# Substitutions in a minibinder against the nicotinate dehydrogenase small FeS subunit

The target is the small FeS subunit of a Spirochaetota nicotinate dehydrogenase, possibly just one domain of it, and the binder has 63 residues. All structures and binding effects here are model predictions, and experiments might show something different.

Target sequence: MNIEFFLNGNLQRIAITSVQRAFDVLVDQCGIKSLSEICPDSECSNCLILYDGRLVQSYILPAFLLRERHIETIENFTKSKEYGILSAEFDKEGLLSCAYCNNSLMLVAIHLIQRSLSPSWHEISDILASLHCSHIDPRAFADALSKVIQQLPIARKTP

Starting design: MKEKILKSLEYRAKAILKQGFKEPSEDDIEDAIEAVKEENPEAKNYSDEEIEEALLEIFKELN

Folding the sequences together gives this model.
């Protein structure tokens, strides 16, 4: 079957099968490199995307559900000032210790900032609890995110 | 209906509901049925209508 969707603001027209996962399409057909690395021990298997602004694990999402959706990967954000501030603070706090989870963790942080300039502890802990990674310290994440938010201009909320 | 077919349907029903806050499209339902039939060869023992009815019942249970 043929589907159309937006990937990082670019229209994609791709032939898929009914059993493909979004991960397969994004990696093998769209060339998304941030998703191609998975922890070999299955301990850290996070391949998060934004699916119409919601965090979703790309390897459990059927590819036919990409149809007419807006998909964002971490590549959409790497040139932003917010990413630079996040990356620097998270690295300083030792949060970027797992190469397999770093991109998904950064995407979680970007997602939270886009939703609110003051994410609640419950939101942060719930999202982090859903991740397949034992290396994430939720308190360290929340503290680092708070410091990043203090560095962001108040007018950075997107409409 | 066999448990493994019901789990395959449940996976796709959950995925469809998680895509958003609008009704599942006819295309999404058809593609889910096709995927279940391709993933589970024993699904040939059921009509497409029987598989769809099971999918719709799972939607009711998940809501």
């Amino acid at each position: 079957m043929n589907i159309e969707f937006f990937l990082n603001g670019n229209l994609q027209r791709i032939a898929i099968t009914s059993v493909q996962r979004a991960f397969d399409v994004l990696v093998d057909q769209c060339g998304i490199k941030s998703l191609s690395e998975i922890c070999p021990d299955s301990e850290c298997s996070n391949c998060l995307i934004l699916y119409d602004g919601r965090l979703v694990q790309s390897y459990i999402l059927p590819a036919f559900l990409l149809r007419e959706r807006h998909i964002e990967t971490i590549e959409n954000f790497t040139k932003s000032k917010e990413y630079g501030i996040l990356s620097a603070e998270f690295d300083k706090e030792g949060l970027l210790s797992c190469a397999y989870c770093n991109n998904s963790l950064m995407l979680v942080a970007i997602h939270l900032i886009q939703r609110s300039l003051s994410p609640s502890w419950h939101e942060i802990s719930d999202i982090l609890a859903s991740l397949h990674c034992s290396h994430i310290d939720p308190r360290a994440f929340a503290d680092a995110l708070s410091k990043v938010i203090q560095q962001l201009p108040i007018a950075r909320k997107t409409p | 209906m066999k448990e493994k077919i019901l789990k395959s349907l449940e996976y796709r029903a959950k995925a469809i509901l998680k895509q958003g806050f609008k009704e599942p499209s006819e295309d999404d339902i058809e593609d889910a049925i096709e995927a279940v039939k391709e993933e589970n060869p024993e699904a040939k023992n059921y009509s497409d209508e029987e598989i769809e009815e099971a999918l719709l019942e799972i939607f009711k249970e998940l809501n």

The binder sits on the target through two helices and their connecting loop. On helix 1, Tyr11, Ala15 and Ile16 cover the target's Ile60, Pro62 and Leu65, while Gln19 and the loop reach its Tyr51, Arg54 and Arg69. On helix 2, Asp28 and Asp31 form salt bridges with target Arg67, and later residues lie along target Ser18 and Val19.

Each variant is compared with the baseline, the best design so far.

## 1. D27L

Binder Asp27, on helix 2, only grazes target Arg67. With D27L, affinity will probably fall sharply. The variant has no reliable pose. So light a contact explains little, though leucine may forfeit a longer-range attraction to the arginine.

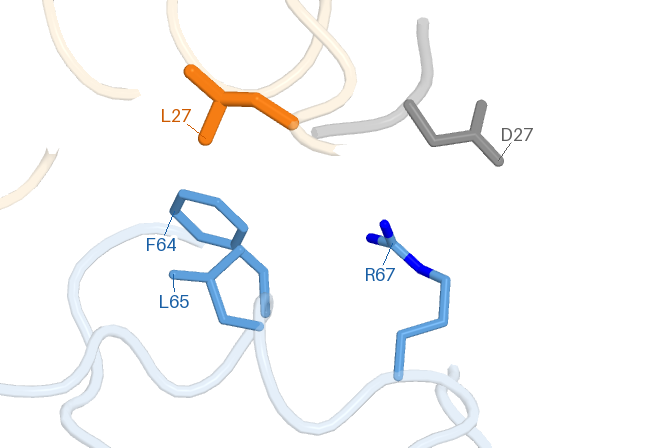
D27L laid onto the baseline pose near target Phe64, Leu65 and Arg67, with the old side chain gray, the new one orange and target residues blue. Here and below, any dashes link polar atoms that lie close in one sampled model; the discussion ignores those that don't recur across predictions.

## 2. K22W

Binder Lys22, in the loop, lies near another positive charge, target Arg69. The predicted verdict on K22W is a loss. The model cannot place this variant with confidence. Tryptophan removes the repulsion, but its bulk may suit the loop poorly.

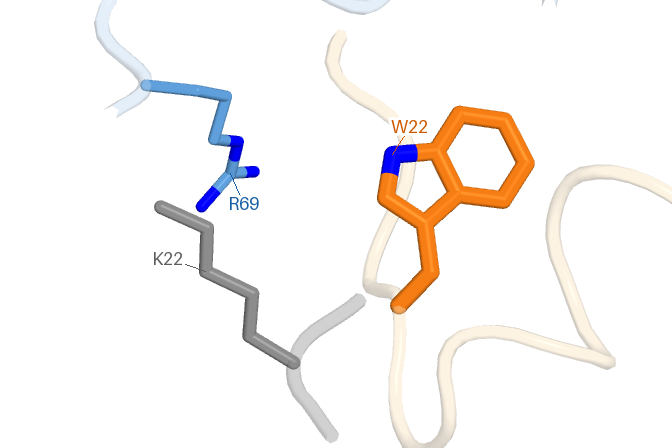
K22W overlaid on the baseline pose beside target Arg69.

## 3. Y11E

Binder Tyr11 rests against target Arg21, Ile60 and Pro62, hydrogen bonding to Arg21 and the Ile60 backbone. Swap in Y11E and the design is expected to bind far more weakly. No dependable pose emerges. Glutamate could pair with the arginine, but likely cannot replace a ring covering nonpolar surface.

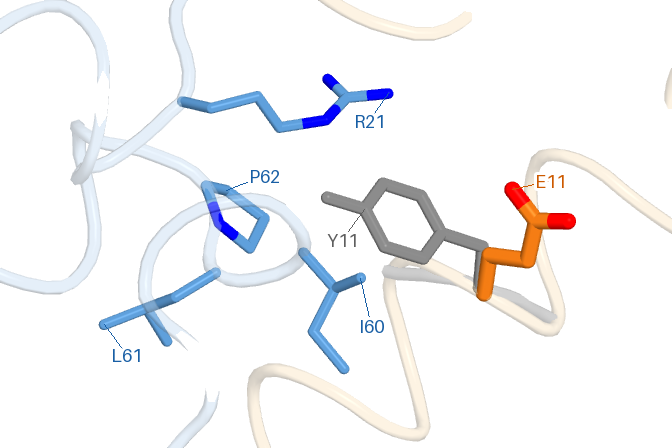
Y11E overlaid on the baseline pose by target Arg21, Ile60, Leu61 and Pro62.

## 4. D31L

Binder Asp31 lies against target Met1 and Phe64 and forms a salt bridge with Arg67. With D31L, affinity will probably decrease. The binding mode becomes uncertain. Leucine might suit the nonpolar neighbours, but the lost charge pair seems to matter more.

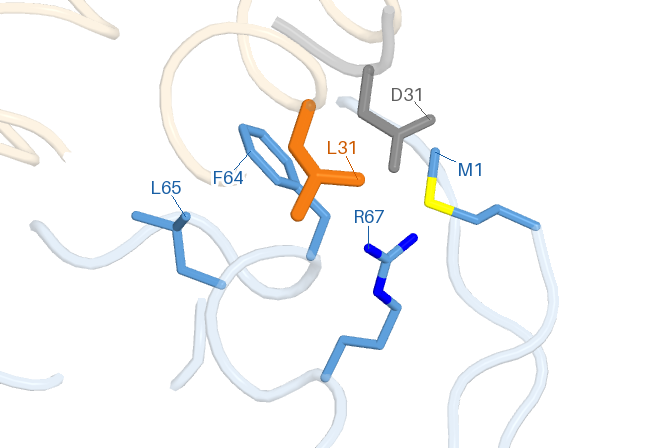
D31L with target Met1, Phe64, Leu65 and Arg67.

## 5. A35P

Binder Ala35, within helix 2, sits against target Ser18. For A35P, the computed verdict is a large loss. No convincing complex is found. Proline lacks the amide hydrogen a helix needs and probably distorts this stretch of the interface.

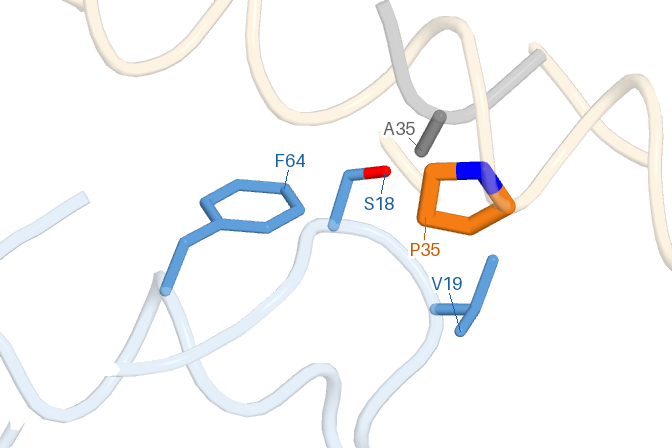
A35P with target Ser18, Val19 and Phe64.

## 6. R12E

Binder Arg12, on helix 1, brushes target Pro62. Swap in R12E and the model predicts a weaker binder. Its placement is unresolved. The old contact offers little explanation, though a negative charge may be unwelcome near the binder's own acidic helix 2.

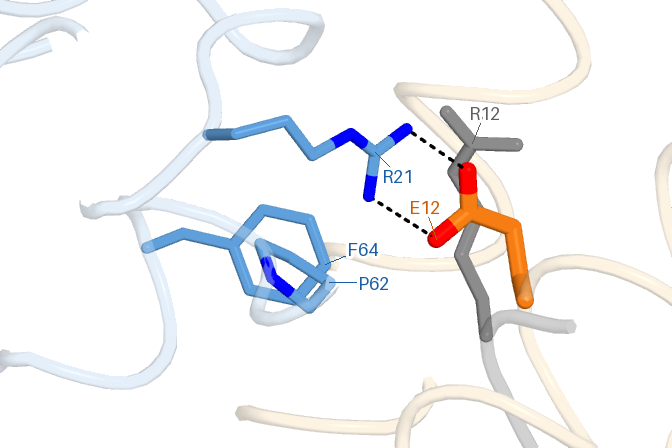
R12E with target Arg21, Pro62 and Phe64.

## 7. A32T

Binder Ala32, on helix 2, is at the edge of contact with target Phe64. With A32T, affinity will probably increase. Threonine touches Phe64 just as lightly, but the backbone of binder Ala35 gains a hydrogen bond to target Ser18. The small branched side chain may adjust how the helix sits. A32T joins the baseline.

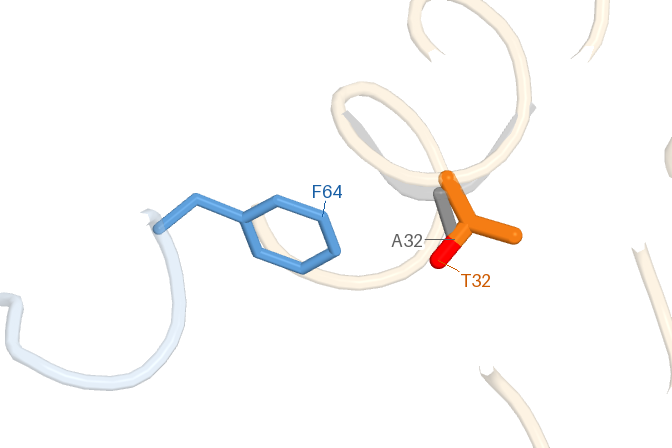
A32T beside target Phe64.

## 8. D27L

Binder Asp27 still skims target Arg67 in the baseline carrying Thr32. The predicted verdict on D27L in this background is a large loss. Again no trustworthy pose results. The repeat suggests that the aspartate does more than its contact shows, perhaps through charge or by supporting the binder's fold.

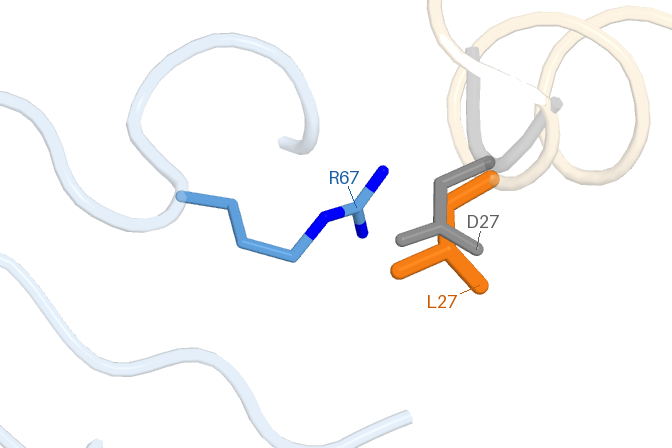
D27L beside target Arg67.

## 9. A15N

Binder Ala15 fits against target Pro62. Swap in A15N and predicted binding becomes much weaker. The model settles on no clear arrangement. Asparagine is larger and polar, and probably crowds a nonpolar spot that a methyl group fills well.

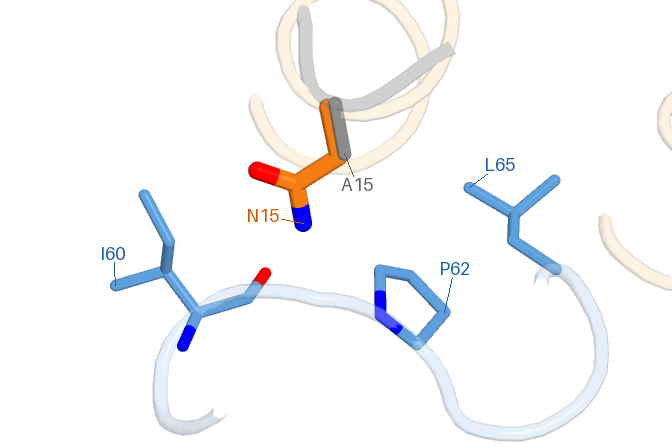
A15N overlaid on the baseline pose near target Ile60, Pro62 and Leu65.

## 10. Q19A

In the current baseline, binder Gln19 lies against target Tyr51, Val56 and Leu61. With Q19A, affinity will probably rise. Alanine keeps only the Tyr51 contact, while binder Phe21 now reaches target Tyr51 and Arg69. A short, nonpolar, helix-favoring residue may let the end of helix 1 settle better. Q19A is carried forward alongside A32T.

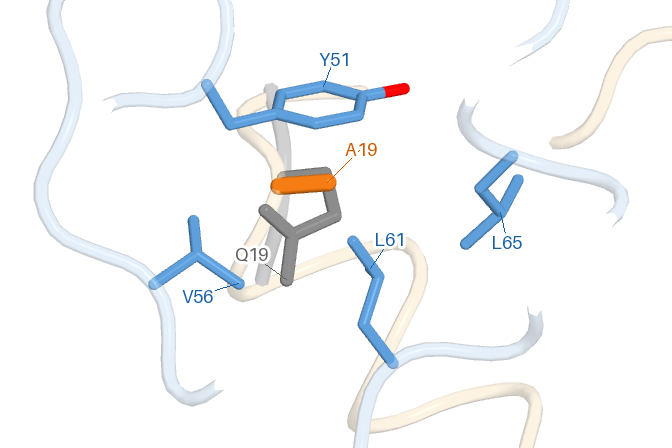
Q19A with target Tyr51, Val56, Leu61 and Leu65.

## 11. K18A

Binder Lys18 now makes only glancing contact with target Val56 and Ile60. For K18A, the computed verdict is neutral. Alanine is similarly peripheral, near target Arg54 and Val56, so the lysine side chain seems to contribute little. The baseline keeps Lys18.

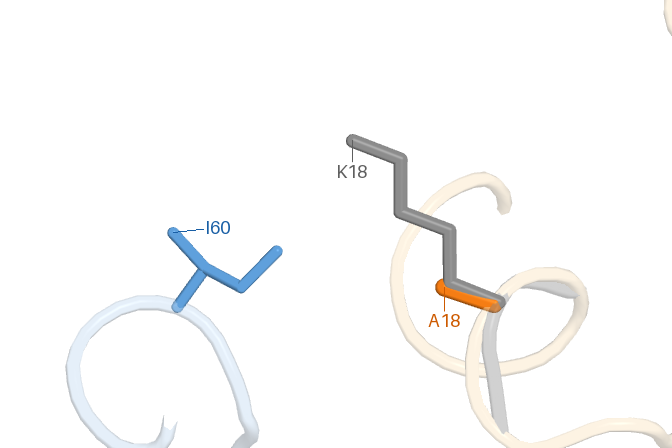
K18A beside target Ile60.

## 12. E39L

Binder Glu39, on helix 2, leans on target Val19. Swap in E39L and the design is expected to be a far weaker binder. Leucine keeps that contact, but binder Tyr11 loses its hydrogen bond to the target's Ile60 backbone. The substitution may shift the binder's seating, since the local contact does not explain the drop.

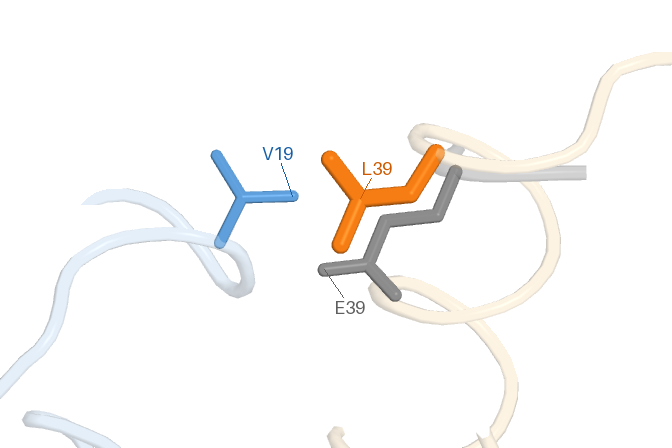
E39L beside target Val19.

## 13. T32Y

Binder Thr32 lightly touches target Phe64. With T32Y, affinity will probably drop steeply. No credible pose is obtained. Pairing aromatic rings is attractive in principle, but there is likely too little room here for tyrosine.

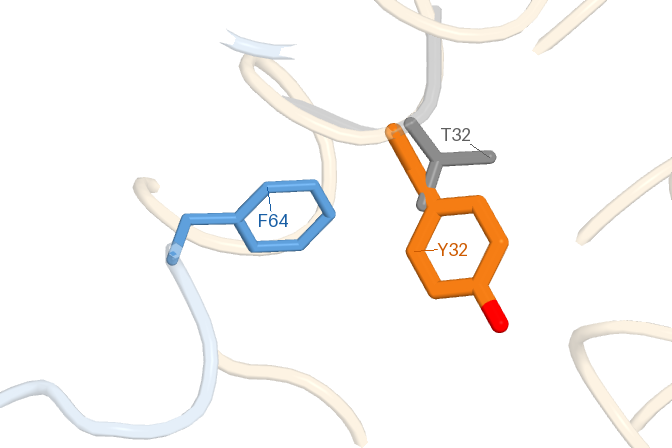
T32Y beside target Phe64.

## 14. T32S

This variant also replaces binder Thr32, at the fringe of target Phe64. The predicted verdict on T32S is a loss. Serine retains the faint contact and the hydroxyl but lacks the methyl group. Since threonine outperforms alanine, serine and tyrosine, its compact branched shape probably matters more than polarity alone.

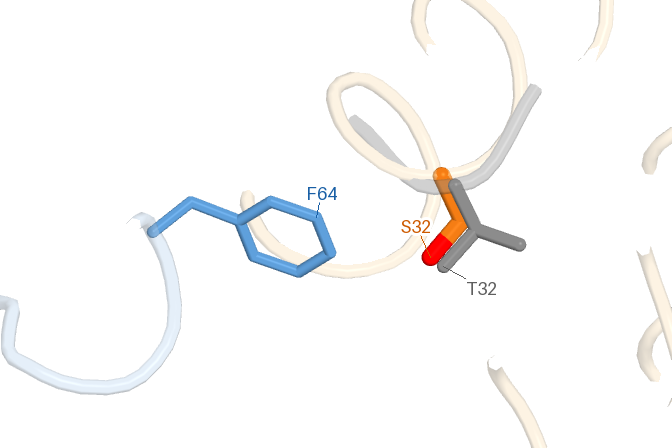
T32S beside target Phe64.

## 15. A19D

Binder Ala19 rests against target Tyr51. Swap in A19D and modelled binding is much weaker. Aspartate still meets Tyr51 but gains no salt bridge with target Arg54 or Arg69. Placing an unpaired charge in this partly nonpolar spot is probably costly.

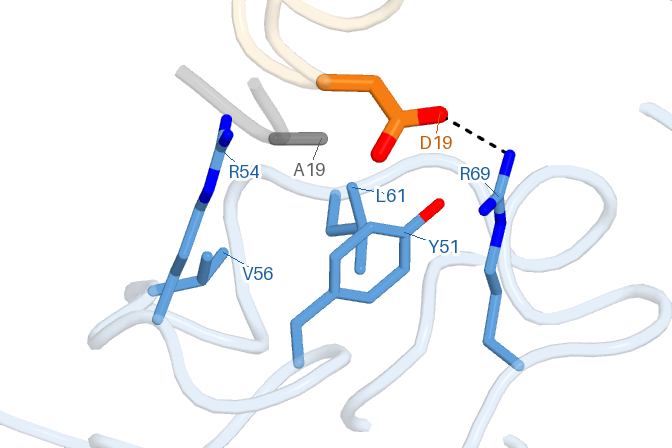
A19D with target Tyr51, Arg54, Val56, Leu61 and Arg69.

## 16. A19G

The methyl group of binder Ala19 lies against target Tyr51. With A19G, affinity will probably decrease greatly. The pose is no longer well defined. Glycine removes the methyl and, next to binder Gly20, likely loosens the helix. Smallness alone therefore does not seem to explain alanine's advantage over glutamine and aspartate.

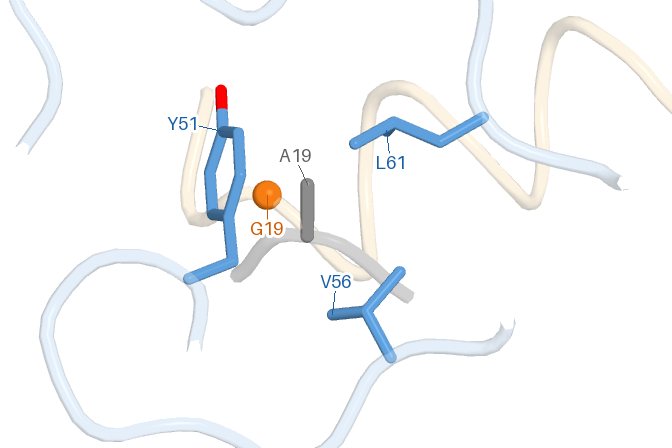
A19G with target Tyr51, Val56 and Leu61.

## 17. G20A

Binder Gly20, at the end of helix 1, just reaches target Arg54. For G20A, the computed verdict is a large gain. Ala20 takes over the contact with target Tyr51 from binder Ala19 and Phe21. Phe21 moves from target Arg69 to Arg54, binder Lys22 again lies near Arg69, and binder Ala35 gains contact with target Val19. The added methyl probably both firms up the helix and covers the tyrosine ring. G20A enters the baseline.

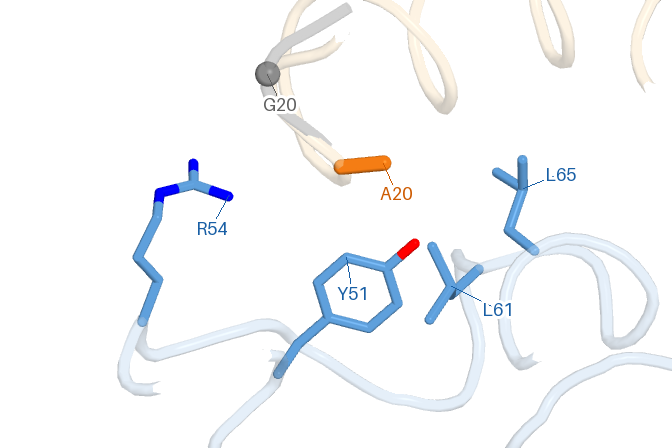
G20A with target Tyr51, Arg54, Leu61 and Leu65, the old binder laid onto the new pose.

## 18. R12Y

Binder Arg12 is in marginal contact with target Val19 and Pro62. Swap in R12Y and the design is predicted to bind much like the baseline. Tyrosine settles against target Pro62 and Phe64, while binder Ala35 loses its contact with target Val19, and these changes may cancel. The earlier R12E loss thus seems to reflect glutamate itself more than a need for arginine. Arg12 stays.

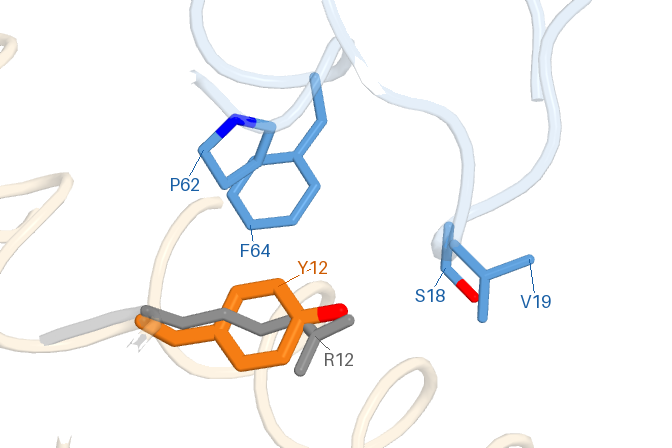
R12Y with target Ser18, Val19, Pro62 and Phe64.

## The best design

The best design carries A32T, Q19A and G20A. It is predicted to bind far better than the starting design, and its interface is modelled with confidence.

Final sequence: MKEKILKSLEYRAKAILKAAFKEPSEDDIEDTIEAVKEENPEAKNYSDEEIEEALLEIFKELN

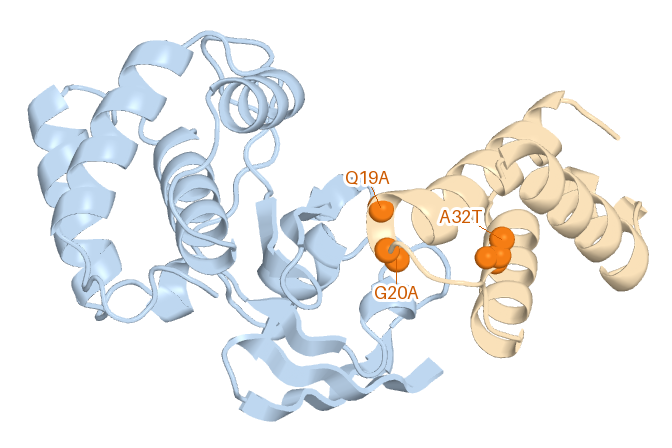
The whole final complex, with the target pale blue, the binder pale orange and side chains that differ from the start as orange spheres.

## What this target wants from a binder

On helix 1, the predictions favor close, largely nonpolar contact. Binder Tyr11 covers target Ile60 and Pro62 and hydrogen bonds to the Ile60 backbone, while Ala15 fits against Pro62. Alanine is the preferred residue among those tried at binder positions 19 and 20, where the Ala19 backbone hydrogen bonds to target Arg54 and Ala20 meets Tyr51. Binder Ile16 and Phe21 contact target Leu65 and Arg54 respectively, though neither was varied.

On helix 2, the predictions favor aspartates near target Arg67. Binder Asp28 and Asp31 form the salt bridges, and Asp27 is preferred over leucine despite its light contact. Position 32 does best with threonine beside target Phe64. Binder Glu34, Ala35, Glu38 and Glu39 line target Ser18 and Val19, with the Ala35 backbone hydrogen bonding to Ser18.

The predictions argue against leucine in place of the acids at binder positions 27, 31 and 39, and against large rings at 22 and 32. They also disfavor glutamate at 11 or 12, asparagine at 15, aspartate at 19, glycine at 19 or 20, and proline at 35. Tyrosine at 12 and alanine at 18 are tolerated without benefit. Overall, they favor small adjustments in side-chain size that preserve the helices and the existing salt bridges.